# Walking a Binder Across the Surface of Arsenate Reductase

The target is arsenate reductase from Rhodobacterales, an enzyme that converts arsenate to arsenite. The site poses a problem of mixed chemistry: lysines and arginines lie close to aspartates, with polar asparagine, serine and threonine side chains between them and only a little greasy surface. A binder must satisfy the charges without placing like beside like.

Target sequence: MKIFGLKNCDKCRAAKKALSAESIFDIKKNPIPTSILKEAYEKFGTALLNRNSTTWRALNLSERDQDQLSLMKKYPTLIKRPLIKTDDGRLFSGWNDRLKETIFS

Starting binder, a minibinder of 82 residues: NFFFFKYINKKNLYIIKKEVKKKFLKVKKKKQQGEQGAEQEAQQFLQQLEQAEQHVAQYANEDLVEMFEFFVEDIFDELLDQ

Folding the sequences together gives this model.
């Protein structure tokens, strides 16, 4: 079980606790593997882009028009948190209590 | 306006977050009920929240700034995505 996110994010902490994960992969300290980000973008599309982040709200129109995958590599806080990859390879974006049931089903 | 502190620690940030949450719940209820002026009130609240972000960024350490930014993200998500 891998949780990609940030320790100060409440949803990431909730996911870590509910899934009994050992740690959160800190996406500011270490670049998220490109293969994982591409896989997530293929699955979730534009829903992976966190448009309500402080980072996005600070971008001007020109910056926002850049390639979304490139933007998420440049600014990891634009990646919707948490991004969860299960041991059997399934991907999930975000966290709520219903997701726990889906993951363990 | 939310509380204006010239130094922000964990305790002061908690007070700010509680006040933001109170206002958020009132605005959200008005939007859900379709009250007249609710959209304008929500826009004013989000502007005030952005001002609070700027204030926290000026007077809090990096860790607290990040905590507040993610708290604000969640509020934007709930008000704009309904």
């Amino acid at each position: 079980m891998k949780i990609f996110g940030l320790k100060n994010c409440d949803k990431c902490r909730a996911a870590k606790k509910a899934l009994s994960a050992e740690s959160i992969f800190d996406i500011k300290k270490n670049p998220i593997p490109t293969s994982i980000l591409k896989e997530a973008y293929e699955k979730f599309g534009t829903a992976l882009l966190n448009r309500n982040s402080t980072t996005w709200r600070a971008l001007n129109l020109s910056e926002r028009d850049q390639d979304q995958l490139s933007l998420m590599k440049k600014y990891p806080t634009l990646i919707k948190r948490p991004l969860i990859k299960t041991d059997d390879g399934r991907l999930f974006s975000g966290w709520n209590d219903r997701l726990k049931e889906t993951i363990f089903s | 306006n939310f509380f204006f502190f010239k130094y922000i620690n964990k305790k002061n940030l908690y007070i700010i977050k509680k006040e933001v949450k109170k206002k958020f719940l009132k605005v959200k209820k008005k939007k859900q009920q379709g009250e007249q002026g609710a959209e304008q009130e929500a826009q004013q609240f989000l502007q005030q929240l952005e001002q609070a972000e700027q204030h926290v960024a000026q007077y809090a350490n990096e860790d607290l700034v990040e905590m507040f930014e993610f708290f604000v993200e969640d509020i934007f998500d709930e008000l704009l995505d309904q």

All structures and outcomes here are computed, not measured: each mutant is judged by comparing a prediction model's interface scores with those of the current lead.

The starting design meets the target with two helices. On helix 2, Glu50 and Glu53 form salt bridges with the target's Arg57. On helix 3, Glu66 pairs with the target's Lys28 and Glu73 with its Arg81, while Phe70 covers Leu6, Asn8, Cys9 and Arg81. This design is the first current lead.

## 1. E66P + E69Y + D77E

This mutant changes three helix 3 positions, E66P, E69Y and D77E, and its predicted affinity decreases greatly. In the current lead, Glu66 hydrogen-bonds to the target's Asn8 and pairs with Lys28, Glu69 packs against Thr54, and Asp77 hydrogen-bonds to Asn52. The model finds no reliable placement for the mutant, so its new contacts cannot be read. One plausible factor is that proline removes the negative charge facing Lys28, but the three mutations are not separated. The current lead stays.

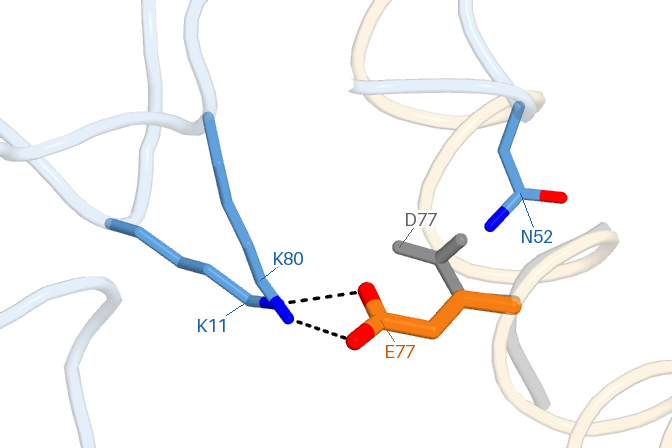
D77E, with target residues Lys11, Asn52 and Lys80; the old side chain is gray, the new one orange and the target blue. These views use one predicted model apiece and draw its polar contacts as dashes; the description keeps to bonds found in a majority of the models.

## 2. V72W + E73Y

V72W and E73Y sit side by side on helix 3, and the calculation strongly disfavors the pair. Val72 only grazes the target's Arg57. Glu73 does much more: it hydrogen-bonds to Asn50, packs against Ser53 and forms a salt bridge with Arg81. Again the model offers no dependable pose. Tyrosine carries no negative charge to offer Arg81, which may contribute, though the bulky tryptophan could matter too. The current lead is unchanged.

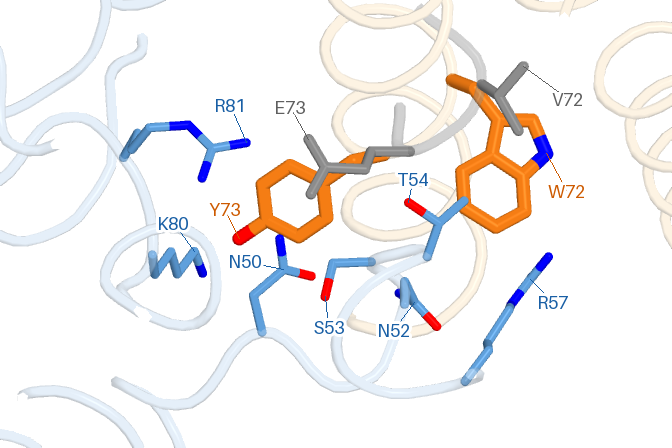
E73Y and V72W, with target residues Asn50, Asn52, Ser53, Thr54, Arg57, Lys80 and Arg81.

## 3. M67Q + E69H

With M67Q and E69H, both on helix 3, predicted affinity is essentially unchanged. Gln67 still packs against the target's Asn8, as Met67 did, and His69 adds a hydrogen bond to Thr54 while keeping the packing there. Elsewhere, the binder's Lys17 gains a salt bridge with the target's Asp10 and Glu73 gains hydrogen bonds to Thr54, but Glu50 and Glu53 lose their salt bridges with Arg57. These gains and losses of polar contacts may roughly cancel. The current lead stays in place.

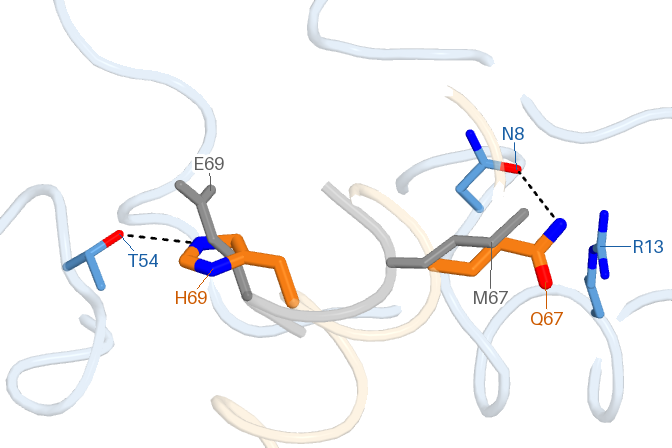
M67Q and E69H, with target residues Asn8, Arg13 and Thr54.

## 4. E69A + L80I

E69A and L80I, also on helix 3, leave the predicted affinity about level with the current lead. Ala69 merely grazes the target's Thr54, where Glu69 packed against it. Leu80 had only a marginal contact with Asn52, and Ile80 has no steady one. Phe76 stops packing against Arg57, while Lys17 gains a salt bridge with Asp10 and Asp74 packs against Lys11. The small alanine gives up surface at Thr54, perhaps offset by the new charge pairing. The mutant is not carried forward.

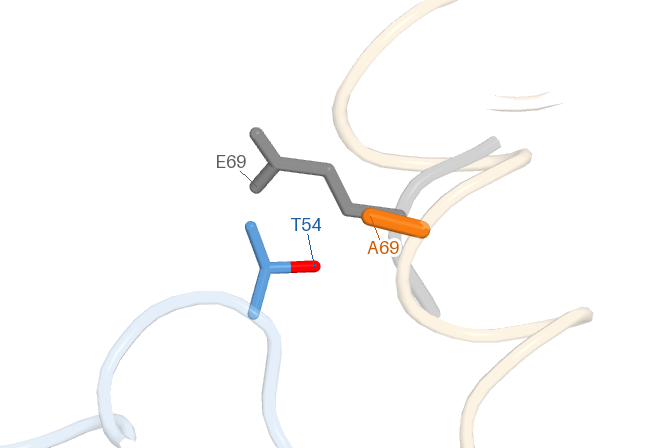
E69A, with target residue Thr54.

## 5. M67E + E69Q + F70D

The mutant M67E + E69Q + F70D rewrites the middle of helix 3, and it is predicted to bind more tightly. Phe70 had packed across the target's Leu6, Asn8, Cys9 and Arg81. Asp70 keeps only the Cys9 packing, but its side chain gains a salt bridge with Arg81 and a hydrogen bond to the backbone of Asp10, despite the like charge of that residue. Glu67 touches Asn8 only lightly, and Gln69 still packs against Thr54. Nearby, Asp63 gains a salt bridge with Lys7 and a hydrogen bond from its own backbone to Asn8, and Glu53 now packs against Thr54. Added negative charge near Arg81 may help, but the three mutations share the result. This mutant becomes the current lead.

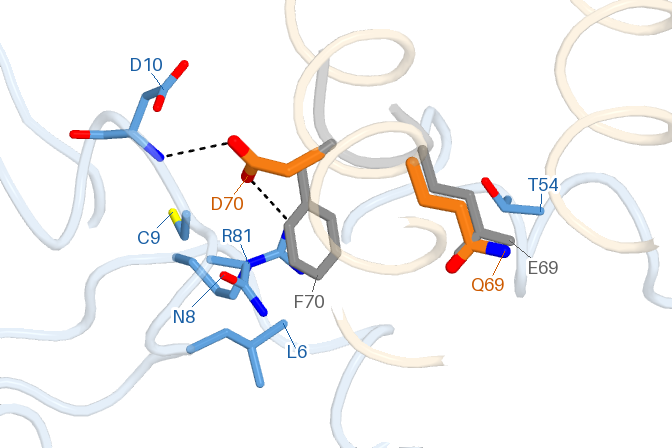
F70D and E69Q, with target residues Leu6, Asn8, Cys9, Asp10, Thr54 and Arg81.

## 6. D63S + E66H

D63S and E66H fall on helix 3, and predicted affinity drops sharply. In the current lead, Asp63 pairs with the target's Lys7, and its backbone hydrogen-bonds to Asn8. Glu66 packs against Leu6 and Asn8, hydrogen-bonds to Asn8 through both its side chain and its backbone, and pairs with Lys28. No trustworthy pose emerges for the mutant. Both mutations remove a negative charge that faced a lysine, a likely but unproven reason. The current lead remains.

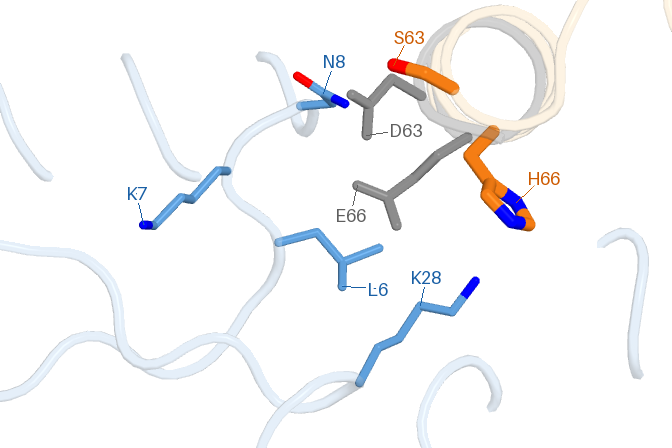
E66H and D63S, with target residues Leu6, Lys7, Asn8 and Lys28.

## 7. E67M + Q69E + D70S

E67M, Q69E and D70S revisit the middle of helix 3, and the calculation neither favors nor disfavors them. Met67 brushes the target's Asn8 just as Glu67 did, and Glu69 packs against Thr54 as Gln69 did. Ser70 keeps the Cys9 packing but loses the salt bridge with Arg81 and the hydrogen bond to the backbone of Asp10. Asp63 also loses its backbone hydrogen bond to Asn8, while Asp74 packs against Lys11. Uncharged serine gives up attraction to Arg81 but also escapes repulsion from Asp10, which may balance out. The current lead is kept.

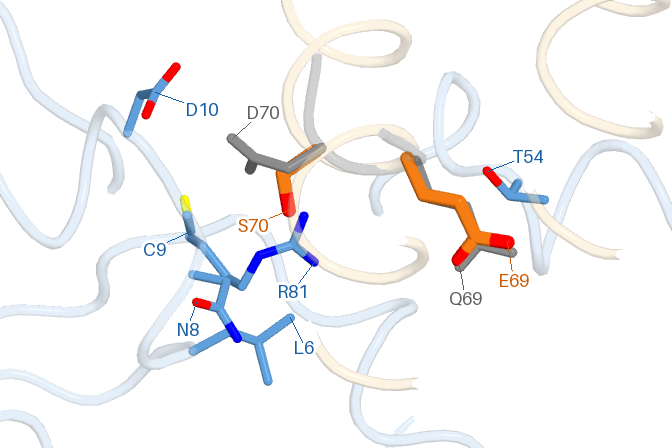
D70S and Q69E, with target residues Leu6, Asn8, Cys9, Asp10, Thr54 and Arg81.

## 8. D63P + Q69M

For D63P + Q69M, two more helix 3 mutations, the model predicts much weaker binding. Asp63 had its salt bridge with the target's Lys7 and its backbone hydrogen bond to Asn8; Gln69 had packed against Thr54. The complex is not placed with confidence, so the replacements' contacts are unknown. Proline cannot supply the charge that faced Lys7, which may explain part of the loss. The current lead stands.

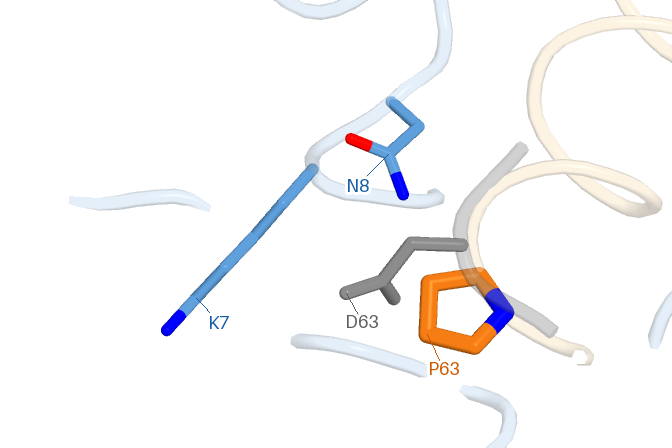
D63P, with target residues Lys7 and Asn8.

## 9. D70F + D74N

D70F and D74N lie one turn apart on helix 3, and the mutant is predicted to bind more weakly. Phe70 again packs against the target's Leu6, Asn8, Cys9 and Arg81, but the salt bridge with Arg81 and the hydrogen bond to Asp10's backbone are gone. Asn74 only skims Lys11, though it removes a like charge near Asp10. Asp63 loses its pairing with Lys7, and Glu66 loses some of its contacts. Greasy packing may not repay the lost polar contacts here, although D74N shares the outcome. The mutant is set aside.

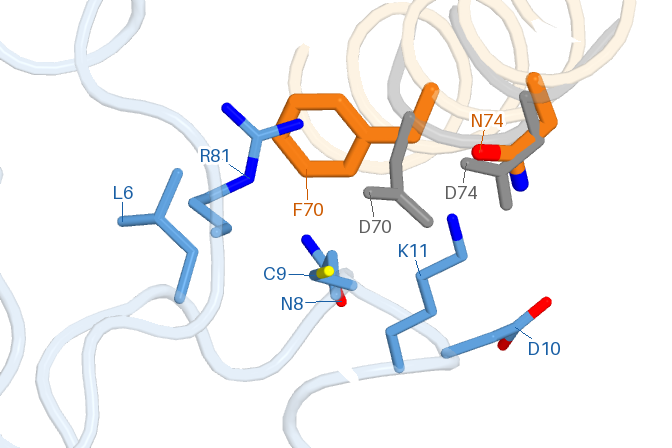
D70F and D74N, with target residues Leu6, Asn8, Cys9, Asp10, Lys11 and Arg81.

## 10. Y7H + H55Q

Y7H lies in a loop and H55Q on helix 2, and together they raise the predicted affinity. Neither position has a steady contact with the target before or after mutation. The one recorded change at the interface is Glu66 coming close to the target's Asp26, a like charge that should not help. The contacts therefore do not explain this gain. The mutant becomes the current lead.

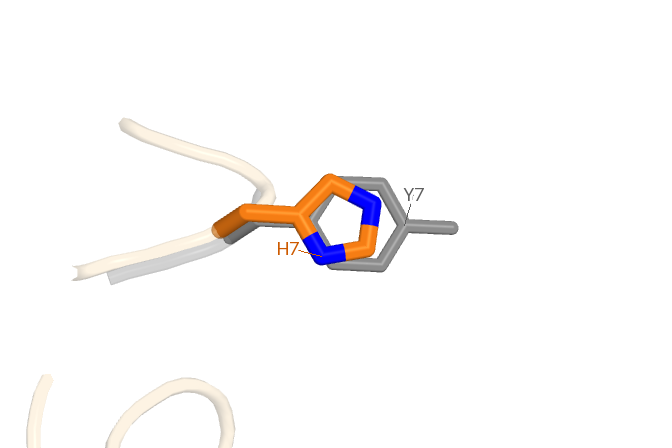
Y7H, with no target residue close enough to be drawn.

## 11. E67M + F76V

E67M and F76V, both on helix 3, are disfavored by the calculation. Phe76 packs against the target's Asn52 and Arg57; Val76 keeps only Asn52. Met67 packs against Asn8, which Glu67 merely brushed. Glu50 also loses its salt bridge with Arg57, and Asp63 its backbone hydrogen bond to Asn8. Valine is smaller than phenylalanine and may cover too little surface, though E67M is not ruled out as a contributor. The current lead stays.

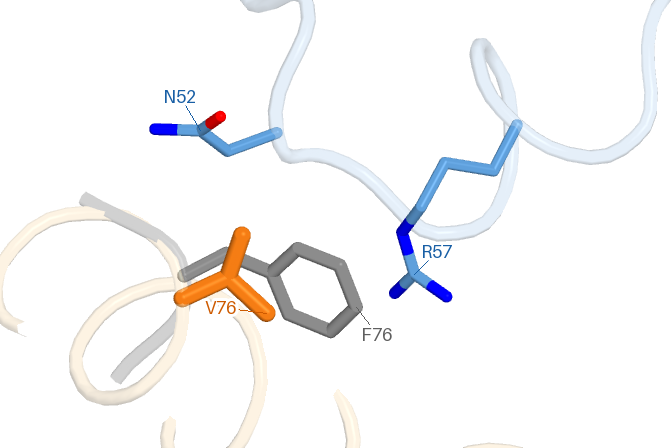
F76V, with target residues Asn52 and Arg57.

## 12. E53Y + E67R

E53Y on helix 2 and E67R on helix 3 together bring a large decrease in predicted affinity. Tyr53 still packs against the target's Thr54 but loses Glu53's hydrogen bond to it and the salt bridge with Arg57. Arg67 gains a hydrogen bond to Asn8 and packs there, yet it sits near Arg13, a like charge. Glu73 also gives up its contacts with Asn50. Replacing two acids near arginines may weaken the charge match, with neither mutation isolated. The current lead is retained.

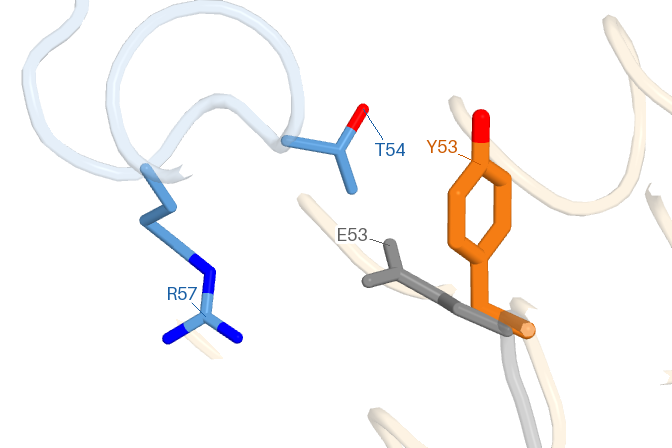
E53Y, with target residues Thr54 and Arg57.

## 13. E67M + D70S + D77N

The helix 3 mutant E67M + D70S + D77N is predicted to bind more weakly. Met67 still only grazes the target's Asn8. Ser70 keeps packing against Cys9 and hydrogen-bonds to Arg81, but the salt bridge is lost. Asn77 keeps the hydrogen bond to Asn52 that Asp77 made. Lys17 gains a salt bridge with Asp10. Losing the full charge opposite Arg81 may cost something, but a similar D70S combination was neutral earlier, so the cause stays uncertain. The current lead does not change.

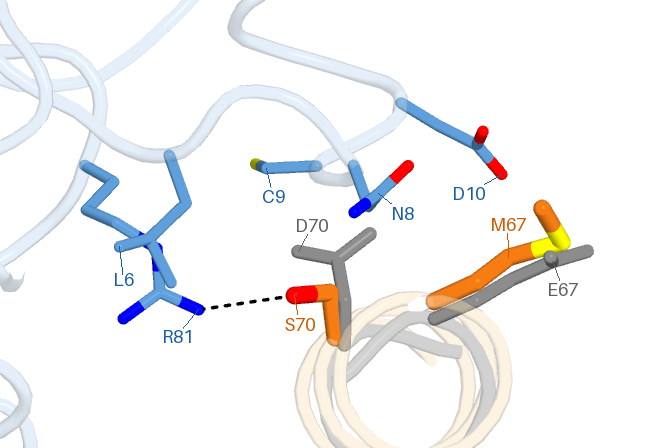
D70S and E67M, with target residues Leu6, Asn8, Cys9, Asp10 and Arg81.

## 14. E53D + E66K

E53D on helix 2 and E66K on helix 3 produce a mutant that the calculation strongly disfavors. Glu53 hydrogen-bonds to the target's Thr54 and pairs with Arg57. Glu66 pairs with Lys28 and bonds to Asn8, though it lies near Asp26. The model cannot settle on a pose for the mutant. E53D preserves the charge with a shorter side chain, whereas E66K puts a positive charge where Lys28 was being paired, a probable source of repulsion. The current lead is kept.

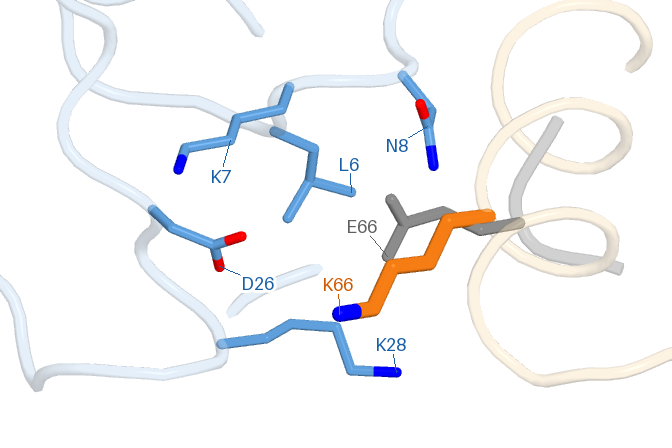
E66K, with target residues Leu6, Lys7, Asn8, Asp26 and Lys28.

## 15. E50W + E53T + E67S

E50W and E53T on helix 2, joined by E67S on helix 3, greatly reduce the predicted affinity. Trp50 packs against the target's Thr54 and Arg57 but cannot keep Glu50's salt bridge. Thr53 has no steady contact, so Glu53's pairing with Arg57 disappears as well. Ser67 brushes Asn8 much as Glu67 did. Arg57 thus loses both of its acidic partners, a reasonable though unisolated explanation. The current lead remains in place.

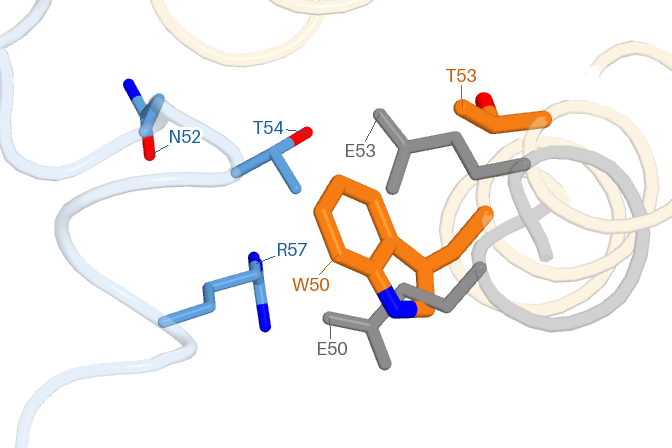
E50W and E53T, with target residues Asn52, Thr54 and Arg57.

## 16. D74N + D77S

D74N and D77S sit near the end of helix 3, and the pair is favored by the calculation. Asp74 forms a salt bridge with the target's Lys11 but lies close to the like-charged Asp10; Asn74 only skims both. Ser77 barely meets Asn52, where Asp77 had a hydrogen bond. The mutant thus gains tighter predicted binding while losing contacts. Relief of the repulsion from Asp10 may be the reason, though the two mutations are not separated. This mutant becomes the current lead.

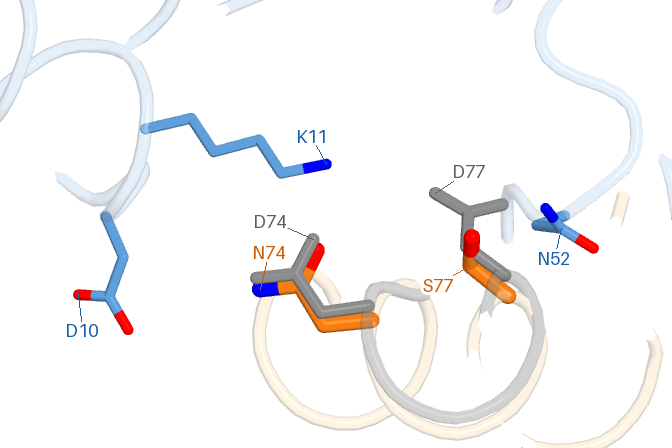
D74N and D77S, with target residues Asp10, Lys11 and Asn52.

## The final design

The last current lead is the best design overall, with a large predicted improvement over the start and a confidently modelled interface.

Final binder: NFFFFKHINKKNLYIIKKEVKKKFLKVKKKKQQGEQGAEQEAQQFLQQLEQAEQQVAQYANEDLVEEFQDFVENIFSELLDQ

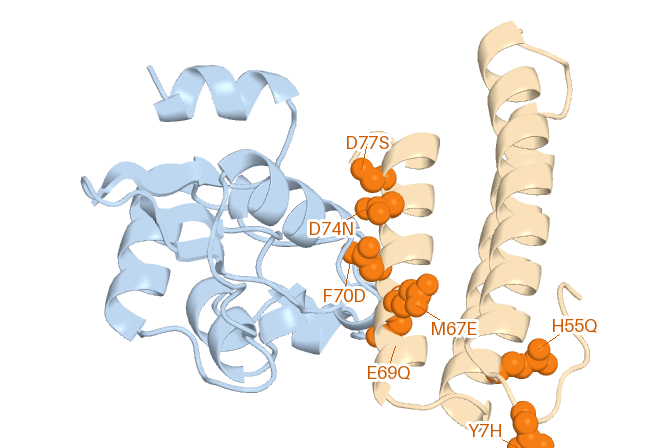
The whole final complex, with the target pale blue, the binder pale orange, and the side chains that differ from the start shown as orange spheres.

## What this target wants from a binder

The predictions favor acids facing the target's basic residues. Glu50 and Glu53 meet Arg57, Asp63 meets Lys7, Glu66 meets Lys28, and Glu73 meets Arg81. Every mutant that replaces one of these five falls well behind, even when the acid is merely shortened at 53, though always alongside another mutation.

Position 70 seems to suit a small polar side chain. Aspartate is in the final design, serine comes out neutral in one combination and weaker in another, and returning to phenylalanine accompanies a loss. Position 76 appears to want a broad aromatic side chain over Asn52 and Arg57; its only replacement, valine, comes with weaker predicted binding.

Position 69 looks tolerant: glutamine, glutamate, histidine and alanine all appear in mutants that hold level or improve. Position 67 gives no clear rule. Near Asp10, neutral Asn74 with Ser77 is favored, although Asn74 also appears in a weaker mutant beside Phe70.

The predictions advise against giving up the acids at 50, 53, 63, 66 and 73, against positive charge near the target's lysines and arginines, and against extra negative charge crowding Asp10 unless, as with Asp70, it also gains a basic partner. Proline at 63 or 66 also accompanies large losses. Finally, Y7H + H55Q is a reminder that some predicted gains have no explanation in the contacts.